Reworking a VHH Against a Factor H Binding Protein-Like Domain

Our target is the factor H binding protein-like C-terminal domain-containing protein from Neisseria weixii; the sequence shown may be only one domain of it. The binder is a nanobody (VHH) of 113 residues. Every structure here is modelled, and every effect on binding comes from a computed judgement of the interface, with no bench measurement behind it.

Target sequence: MVTAPGFKENLDAEDVSFDTVRGYATQNLPSGGKFNYVGEALSQDQTGRLNYTVDFAAKTGSGFISDIAGGISLNEGRIGAMSHTNPDNTSISGYGISSTAHSNNGLSSTYKLGFFGPEADEIVGVVTSDHGDVGFGGKKQ
Starting binder sequence: QVQLVESGGGLVQPGRSLRLSCAASGYTISTDITAWYRQAPGKQRELVASIFSSGILLYADSVKGRFTISRDNGKNTVYLQMNSLKPEDTAVYYCNVPKKNYWGQGTQVTVSS

A model of the two together, with the target as the first chain:
Amino acid sequence: MVTAPGFKENLDAEDVSFDTVRGYATQNLPSGGKFNYVGEALSQDQTGRLNYTVDFAAKTGSGFISDIAGGISLNEGRIGAMSHTNPDNTSISGYGISSTAHSNNGLSSTYKLGFFGPEADEIVGVVTSDHGDVGFGGKKQ
Amino acid sequence: QVQLVESGGGLVQPGRSLRLSCAASGYTISTDITAWYRQAPGKQRELVASIFSSGILLYADSVKGRFTISRDNGKNTVYLQMNSLKPEDTAVYYCNVPKKNYWGQGTQVTVSS
């Protein structure tokens, strides 16, 4: 297995990560409609705002995080099944989106998010990059 | 008037535990993300842990496995249980609601032999 140059330099303890996810994962997504999710994003030393749009008919989503890394575009991704295993070996299954992300500073990364609440009321996710993670969450408007 | 009040800090030896509390008044703490930040002397403030309205938890890598964030909605309070404390955990710890930019005054934690 080949690790990327600089990967070890970013493993040190100032990153934000999803090592434990506890929540009510959405089991029944809306059948249609286009909804905006607004909320917050958190990195080691910056806070930002999340705007994310999900089209439940097209089963896609995309969005943006402002005020972190000069702005981060969350490229379009498709809704699919998602699971997450916590460190205590409990697991969550539901629905989520994963895709690529790009910062205005030129950093390429990926993101994933999950839908939470009985009507996909909230999204929670993480942007993963070589320079640490950005956690984000938003509520359906 | 909204107020966030941190408590539970102190001086402890390495390897010991402390439990911090963030009691909110004038605001229902469970409606938004609540976060613990810390700032050591001469350093930038850093995120330690957060709890989302849904109950989802997010930790800094430096504290995961040692620190636990939790919320008691009946007491309108968010907690940070800090186990296996190290000298590098020495800092002022702040409670914050990022969406509203509400901050407490902070509580000092000092880990020293």

Residues are numbered sequentially along each chain, so binder numbers may differ from the usual antibody schemes.

In the starting model, the nanobody sits mostly against strands of the target. From CDR1, I33 packs on the target's E40. From the framework, L47 packs on the target's L42 and shares a backbone-to-backbone hydrogen bond with its Q44. CDR2 brings three nonpolar side chains: F52 against the target's V124, F136 and G137; I56 against R22, G23, F116 and V124; and L58 against G135. CDR3 adds P98 on the target's L42 and K99 on its E40. Each variant below is built on the running best and compared with it.

1. The mutation is I33->M, in CDR1. The I33->M variant will presumably show predicted binding on par with the running best, so the starting design stays in place. I33 packs on the target's E40; M33 keeps that contact and adds L42, while the pose shifts and the backbone of S54 picks up a hydrogen bond with the backbone of the target's G23. M is also nonpolar, which may be why the swap is tolerated, though the extra contacts bring no predicted benefit.

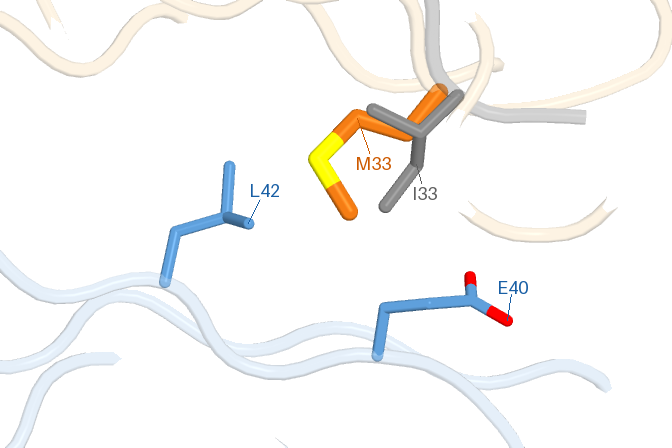
I33->M near the target's E40 and L42, with the old side chain in gray, the new one in orange and the target's residues in blue. Each close-up shows one of several predicted models, with close polar atoms joined by dashes; the text follows the consensus of the predictions, so the two can differ.

2. Two CDR2 mutations come together: F52->Y and Y59->M. What happens to binding with F52->Y and Y59->M is that it goes up, by a large predicted margin, and the pair becomes the running best. F52 packs on the target's V124, F136 and G137; Y52 keeps all three and its side chain adds a hydrogen bond to the backbone of F136. Y59 has no steady contact, whereas M59 packs on the target's D19 and forms a backbone-to-backbone hydrogen bond with S17. Y keeps the aromatic ring and adds a polar group, a plausible source of gain, but the two mutations are not separated here.

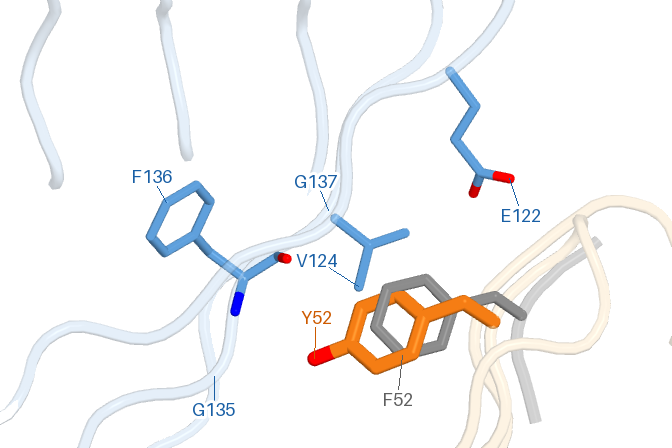
F52->Y beside the target's E122, V124, G135, F136 and G137.

3. Next come Y52->W and L57->I, both in CDR2. This pair is worth a look, because it is predicted to impair binding to the target, and the running best stays put. W52 still packs on the target's V124, F136 and G137, and reaches G135, but the side-chain hydrogen bond to the backbone of F136 is gone. L57 packs on the target's T20; I57 instead has a backbone-to-backbone hydrogen bond with D19. The backbone bond from T31 to K139 also disappears. W is bulkier than Y and may fit less well, though L57->I could share the blame.

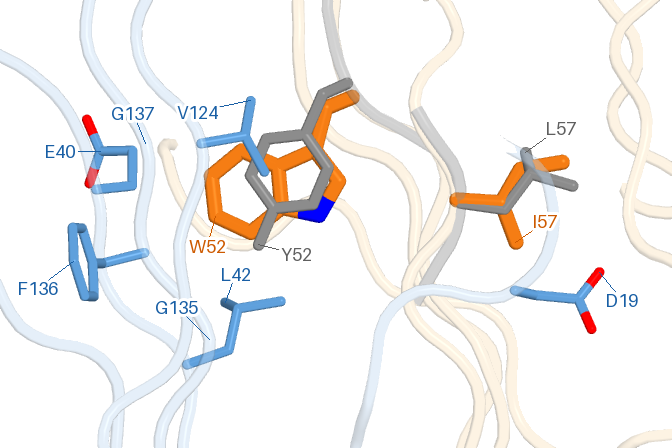
Y52->W and L57->I, with the target's D19, E40, L42, V124, G135, F136 and G137.

4. The mutation is A35->L, in CDR1. The A35->L change seems to hurt, with a large predicted loss, and it is not carried forward. A35 makes only slight contact with the target's L42. With L35 the modelling yields no placement we can trust, so there are no new contacts to interpret. The likely problem is size: L is much larger than A at a position that may have little room.

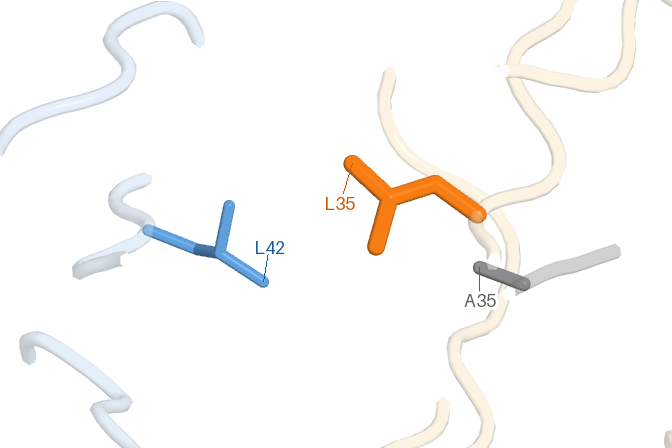
A35->L near the target's L42.

5. The mutation is S54->W, in CDR2. Here's my read on S54->W: probably no real difference in predicted affinity, so the running best is unchanged. S54 packs on the target's F116 and hydrogen-bonds to E122 through both its backbone and its side chain. W54 keeps a side-chain bond to E122, gains a backbone-to-backbone bond with R22, and packs on G23, Y24, F116, G117, E122 and V124. Meanwhile, Y52 loses both its packing on F136 and its bond to that residue's backbone, and L47 no longer packs on L42. Gains and losses may roughly cancel.

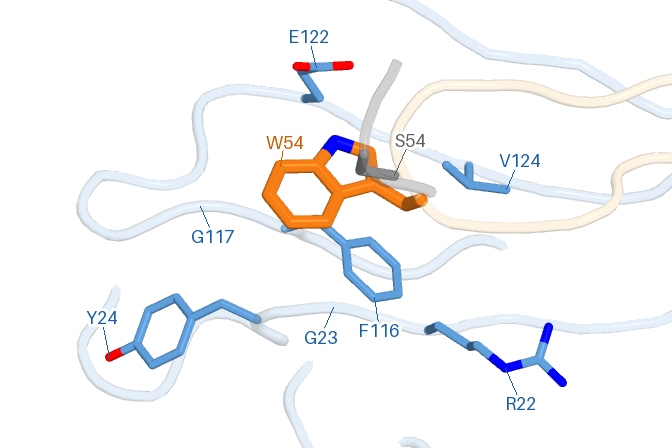
S54->W among the target's R22, G23, Y24, F116, G117, E122 and V124.

6. Three mutations arrive at once: A35->I in CDR1, with S54->G and I56->L in CDR2. This triple variant is predicted to show much weaker binding than the running best, which therefore stands. Before the change, A35 makes slight contact with the target's L42, S54 bonds to E122, and I56 packs on F18, V21, F116 and V124. Afterward, the model offers no reliable pose. I35 is again larger than A, and G54 has no side chain to bond with E122, but nothing here tells us which mutation matters most.

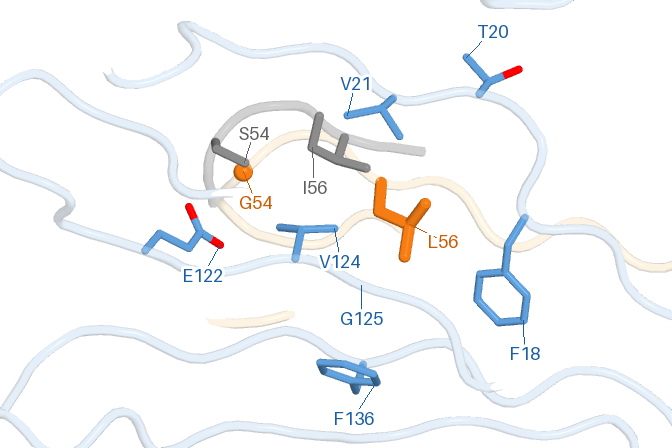
S54->G and I56->L near the target's F18, T20, V21, E122, V124, G125 and F136.

7. The mutation is Y52->I, in CDR2. What happens to predicted binding with Y52->I is that it goes down, and steeply; the running best holds. Y52 packs on the target's V124, F136 and G137 and bonds through its side chain to the backbone of F136. I52 comes with no dependable pose. I is nonpolar but has neither an aromatic ring nor a hydroxyl, so greasiness alone does not seem to be enough here.

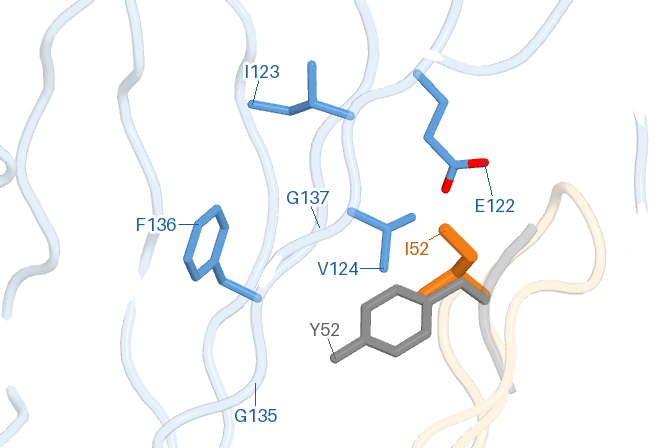
Y52->I, with the variant laid onto the earlier design's pose, near the target's E122, I123, V124, G135, F136 and G137.

8. The mutation is I33->S, in CDR1. I33->S is worth a look, because it is predicted to impair binding to the target severely, and it is dropped. I33 packs on the target's E40; for S33, no convincing arrangement of the complex emerges. S is smaller and more polar than I, so it probably cannot replace the nonpolar bulk.

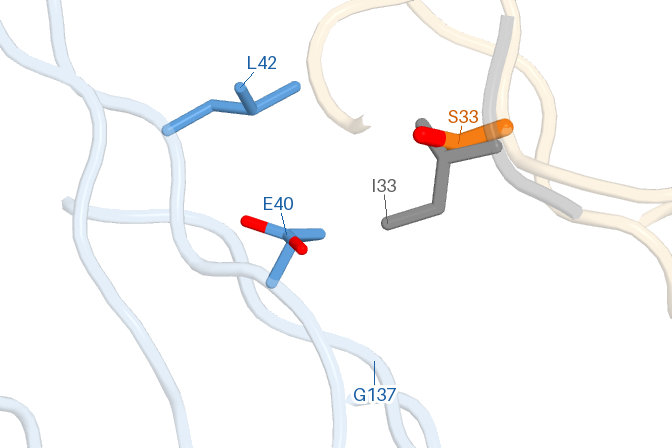
I33->S near the target's E40, L42 and G137.

9. The same position now takes a charge: I33->E. The I33->E change seems to hurt, again with a large predicted loss, so the running best remains. I33 packs on the target's E40, and the E33 model gives no pose worth reading in detail. Placing a second negative charge near E40 would be expected to cause repulsion.

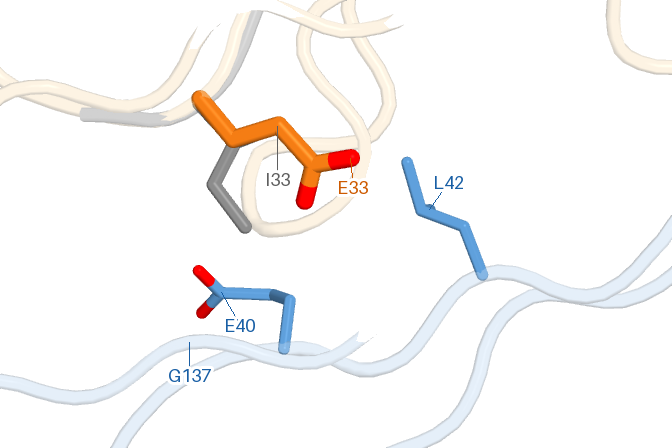
I33->E, with the variant laid onto the earlier design's pose, near the target's E40, L42 and G137.

10. Three neighbouring CDR2 mutations come together: L57->A, L58->I and M59->Y, the last restoring the starting residue. Here's my read on the trio: probably a gain in predicted affinity, and it becomes the running best. L57's packing on the target's T20 gives way to a slight touch on V2 by A57. L58 packs on F18, V126 and G135, while I58 keeps only V126. Y59 gives up M59's contacts with S17 and D19. The pose shifts, and the binder's D61 no longer sits near the target's D15. Less repulsion between those two acids may help, but the individual effects cannot be separated.

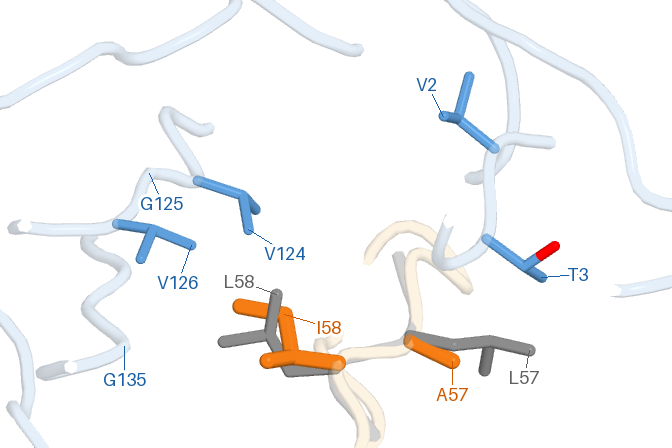
L57->A and L58->I, with the old binder laid onto the new pose, near the target's V2, T3, V124, G125, V126 and G135.

11. The mutation is I56->V, in CDR2. The I56->V variant is predicted to show stronger binding than the running best, and takes its place. I56 packs on the target's F116 and V124, and V56 does the same after a shift in pose. V is slightly smaller and still nonpolar, so it suits these neighbours, but the unchanged contacts do not explain the improvement.

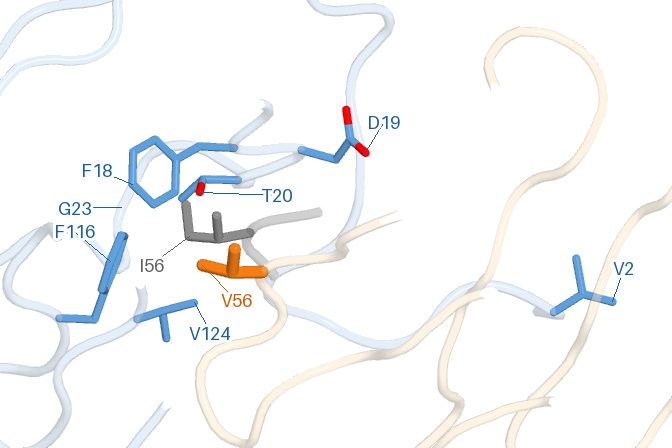
I56->V near the target's V2, F18, D19, T20, G23, F116 and V124.

12. The mutation is S54->R, in CDR2. What happens to predicted binding with S54->R is that it goes down sharply, so it is not kept. S54 packs on the target's F116 and bonds to E122 through backbone and side chain. R54 leaves the complex without a credible pose. Opposite charges might have suggested a favorable pairing with E122, so the contacts give no clear reason for the loss.

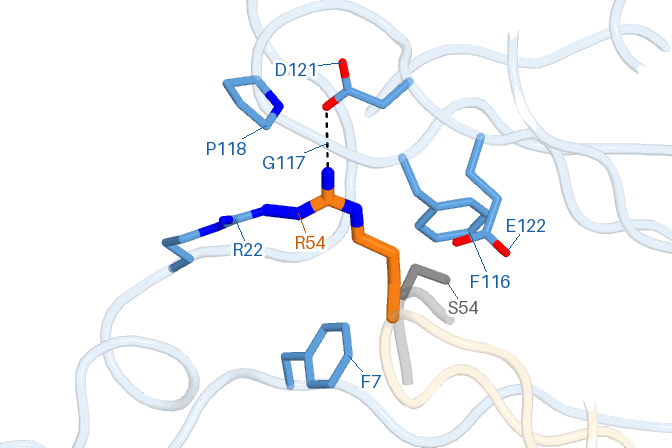
S54->R near the target's F7, R22, F116, G117, P118, D121 and E122.

13. Back in CDR1, the mutation is I33->V. I33->V is worth a look, because it is predicted to improve binding to the target, and it becomes the running best. V33 packs on the target's E40 just as I33 does. The pose shifts, and I58 gains packing on G135. On the debit side, Y52 loses its bond to the backbone of F136, and the binder's D32 comes near E40, another negative charge. V keeps the position nonpolar, but this mixed set of contacts does not account for the gain.

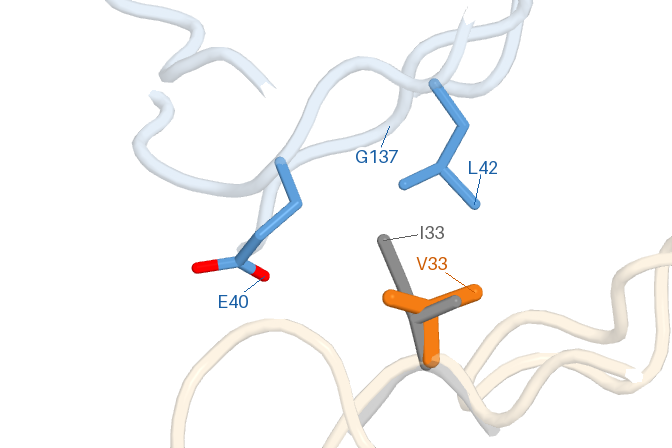
I33->V near the target's E40, L42 and G137.

14. Three CDR2 mutations are combined: S54->A, G55->E and I58->L. The combined change seems to hurt in the prediction, and the running best stays. A54 keeps its backbone bond to the target's E122, adds one to the backbone of G23 and packs on F116, but loses the side-chain bond to E122. G55 barely meets V16, whereas E55 packs on R22. I58 packs on V124, V126 and G135; L58 swaps V124 for V2. Y52 and S53 also gain hydrogen bonds, to the backbone of F136 and to E122. Losing the S54 hydroxyl may matter, though the contacts as a whole do not settle it.

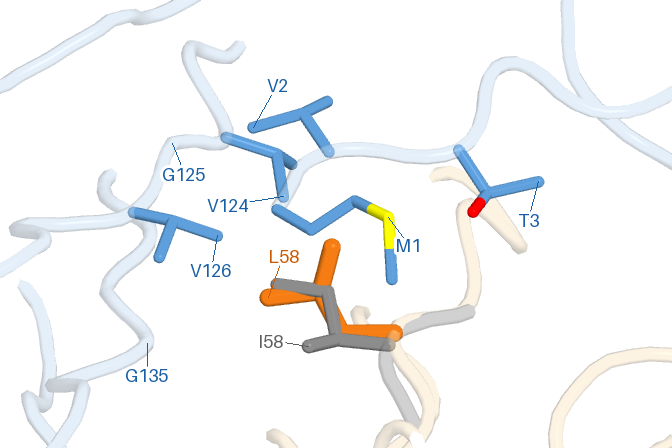
I58->L near the target's M1, V2, T3, V124, G125, V126 and G135.

15. One mutation in CDR2 joins one in CDR3: Y52->R and K99->Y. Here's my read on the pair: probably a loss in predicted affinity, and a large one, so neither is kept. Y52 packs on the target's V124, F136 and G137, and K99 packs on E40. With both replaced, the modelled complex has no pose to rely on. R52 would bring a positive charge to a largely nonpolar patch, a likely handicap, but K99->Y may contribute too.

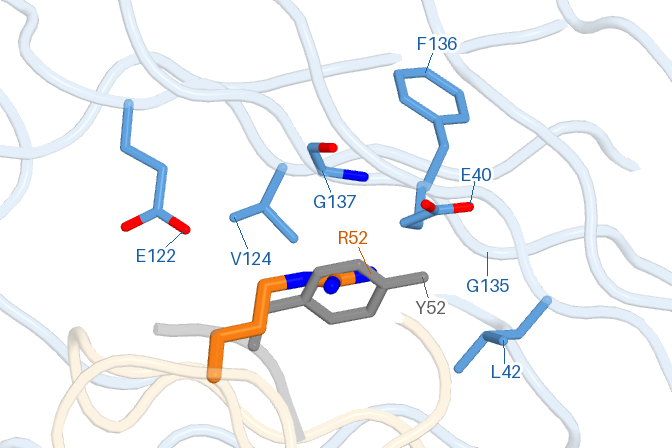
Y52->R near the target's E40, L42, E122, V124, G135, F136 and G137.

16. Now I58->K in CDR2 is paired with P98->Q in CDR3. This variant is predicted to show far weaker binding than the running best, which is retained. I58 packs on the target's V124, V126 and G135, and P98 on L42. The model cannot place the changed binder with any confidence. Both mutations put polar groups where nonpolar ones had been, which probably costs favorable packing, but their shares are unknown.

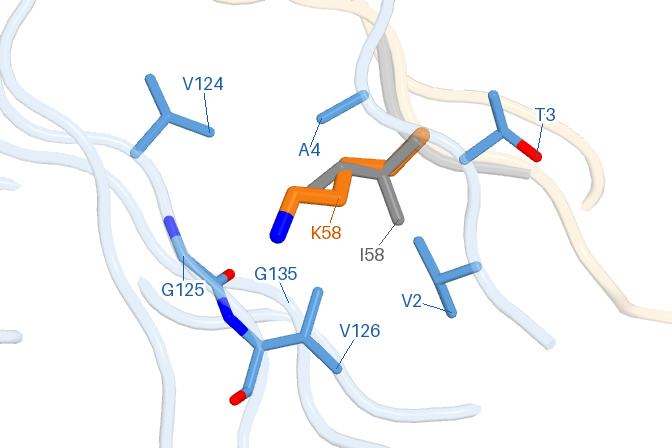
I58->K, with the variant laid onto the earlier design's pose, near the target's V2, T3, A4, V124, G125, V126 and G135.

17. The mutations are A35->K in CDR1, with Y52->V and G55->H in CDR2. What happens to predicted binding with this trio is that it goes down, again by a lot, and the running best is unchanged. A35 and G55 make only slight contacts, with the target's L42 and V16, while Y52 packs on V124, F136 and G137. No trustworthy pose comes out for the triple variant. V52 lacks the aromatic ring and K35 is far larger than A, so either could plausibly do harm.

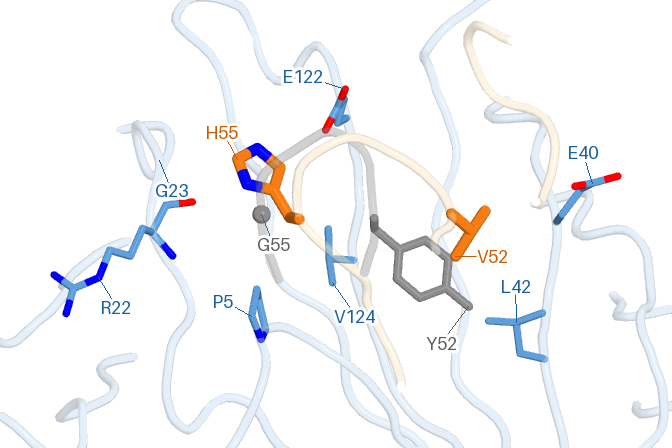
Y52->V and G55->H, with the target's P5, R22, G23, E40, L42, E122 and V124.

The overall best is the variant from paragraph 13. It differs from the starting design by I33->V, F52->Y, I56->V, L57->A and L58->I, and its binding is predicted to be far stronger.

Final binder sequence: QVQLVESGGGLVQPGRSLRLSCAASGYTISTDVTAWYRQAPGKQRELVASIYSSGVAIYADSVKGRFTISRDNGKNTVYLQMNSLKPEDTAVYYCNVPKKNYWGQGTQVTVSS

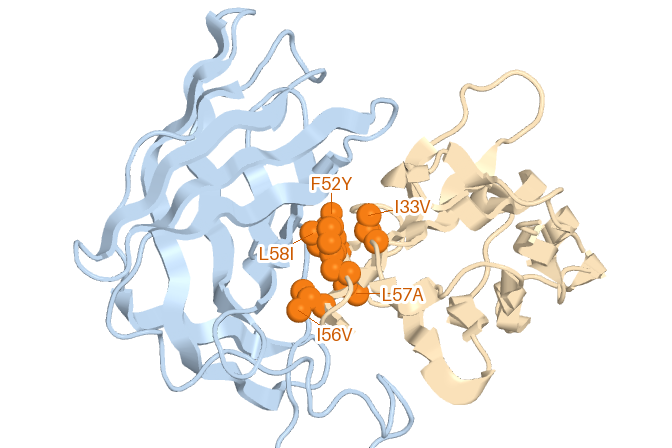
The whole final complex, target in pale blue and binder in pale orange, with the side chains that differ from the start as orange spheres.

What does this target want from a binder? The predictions favor a nonpolar CDR2 surface against the target's F116, V124, V126, F136 and G137. Position 52 appears to want an aromatic side chain, with Y the best supported: I alone is very costly, and W, R and V all lose ground in combinations. The side-chain bond to F136 comes and goes, so it is not clearly essential. At 56, V is favored over I; L fails only in company. At 58, I sits in the best design, while L and K appear in losing combinations.

At 33, beside the target's E40, a nonpolar side chain is favored: V does best, M matches I, and S and E are strongly disfavored. Position 35 should stay small, since L alone is very costly and I and K fail in combinations. At 54, S is a sound choice for its bonds to the target's E122; W is tolerated, R is not, and G and A are tested only alongside other changes.

P98 on the target's L42 and K99 on its E40 are sensible to keep, though their replacements are never tested alone. The main things to avoid are added bulk at 35, a negative charge at 33, and the loss of the aromatic ring at 52.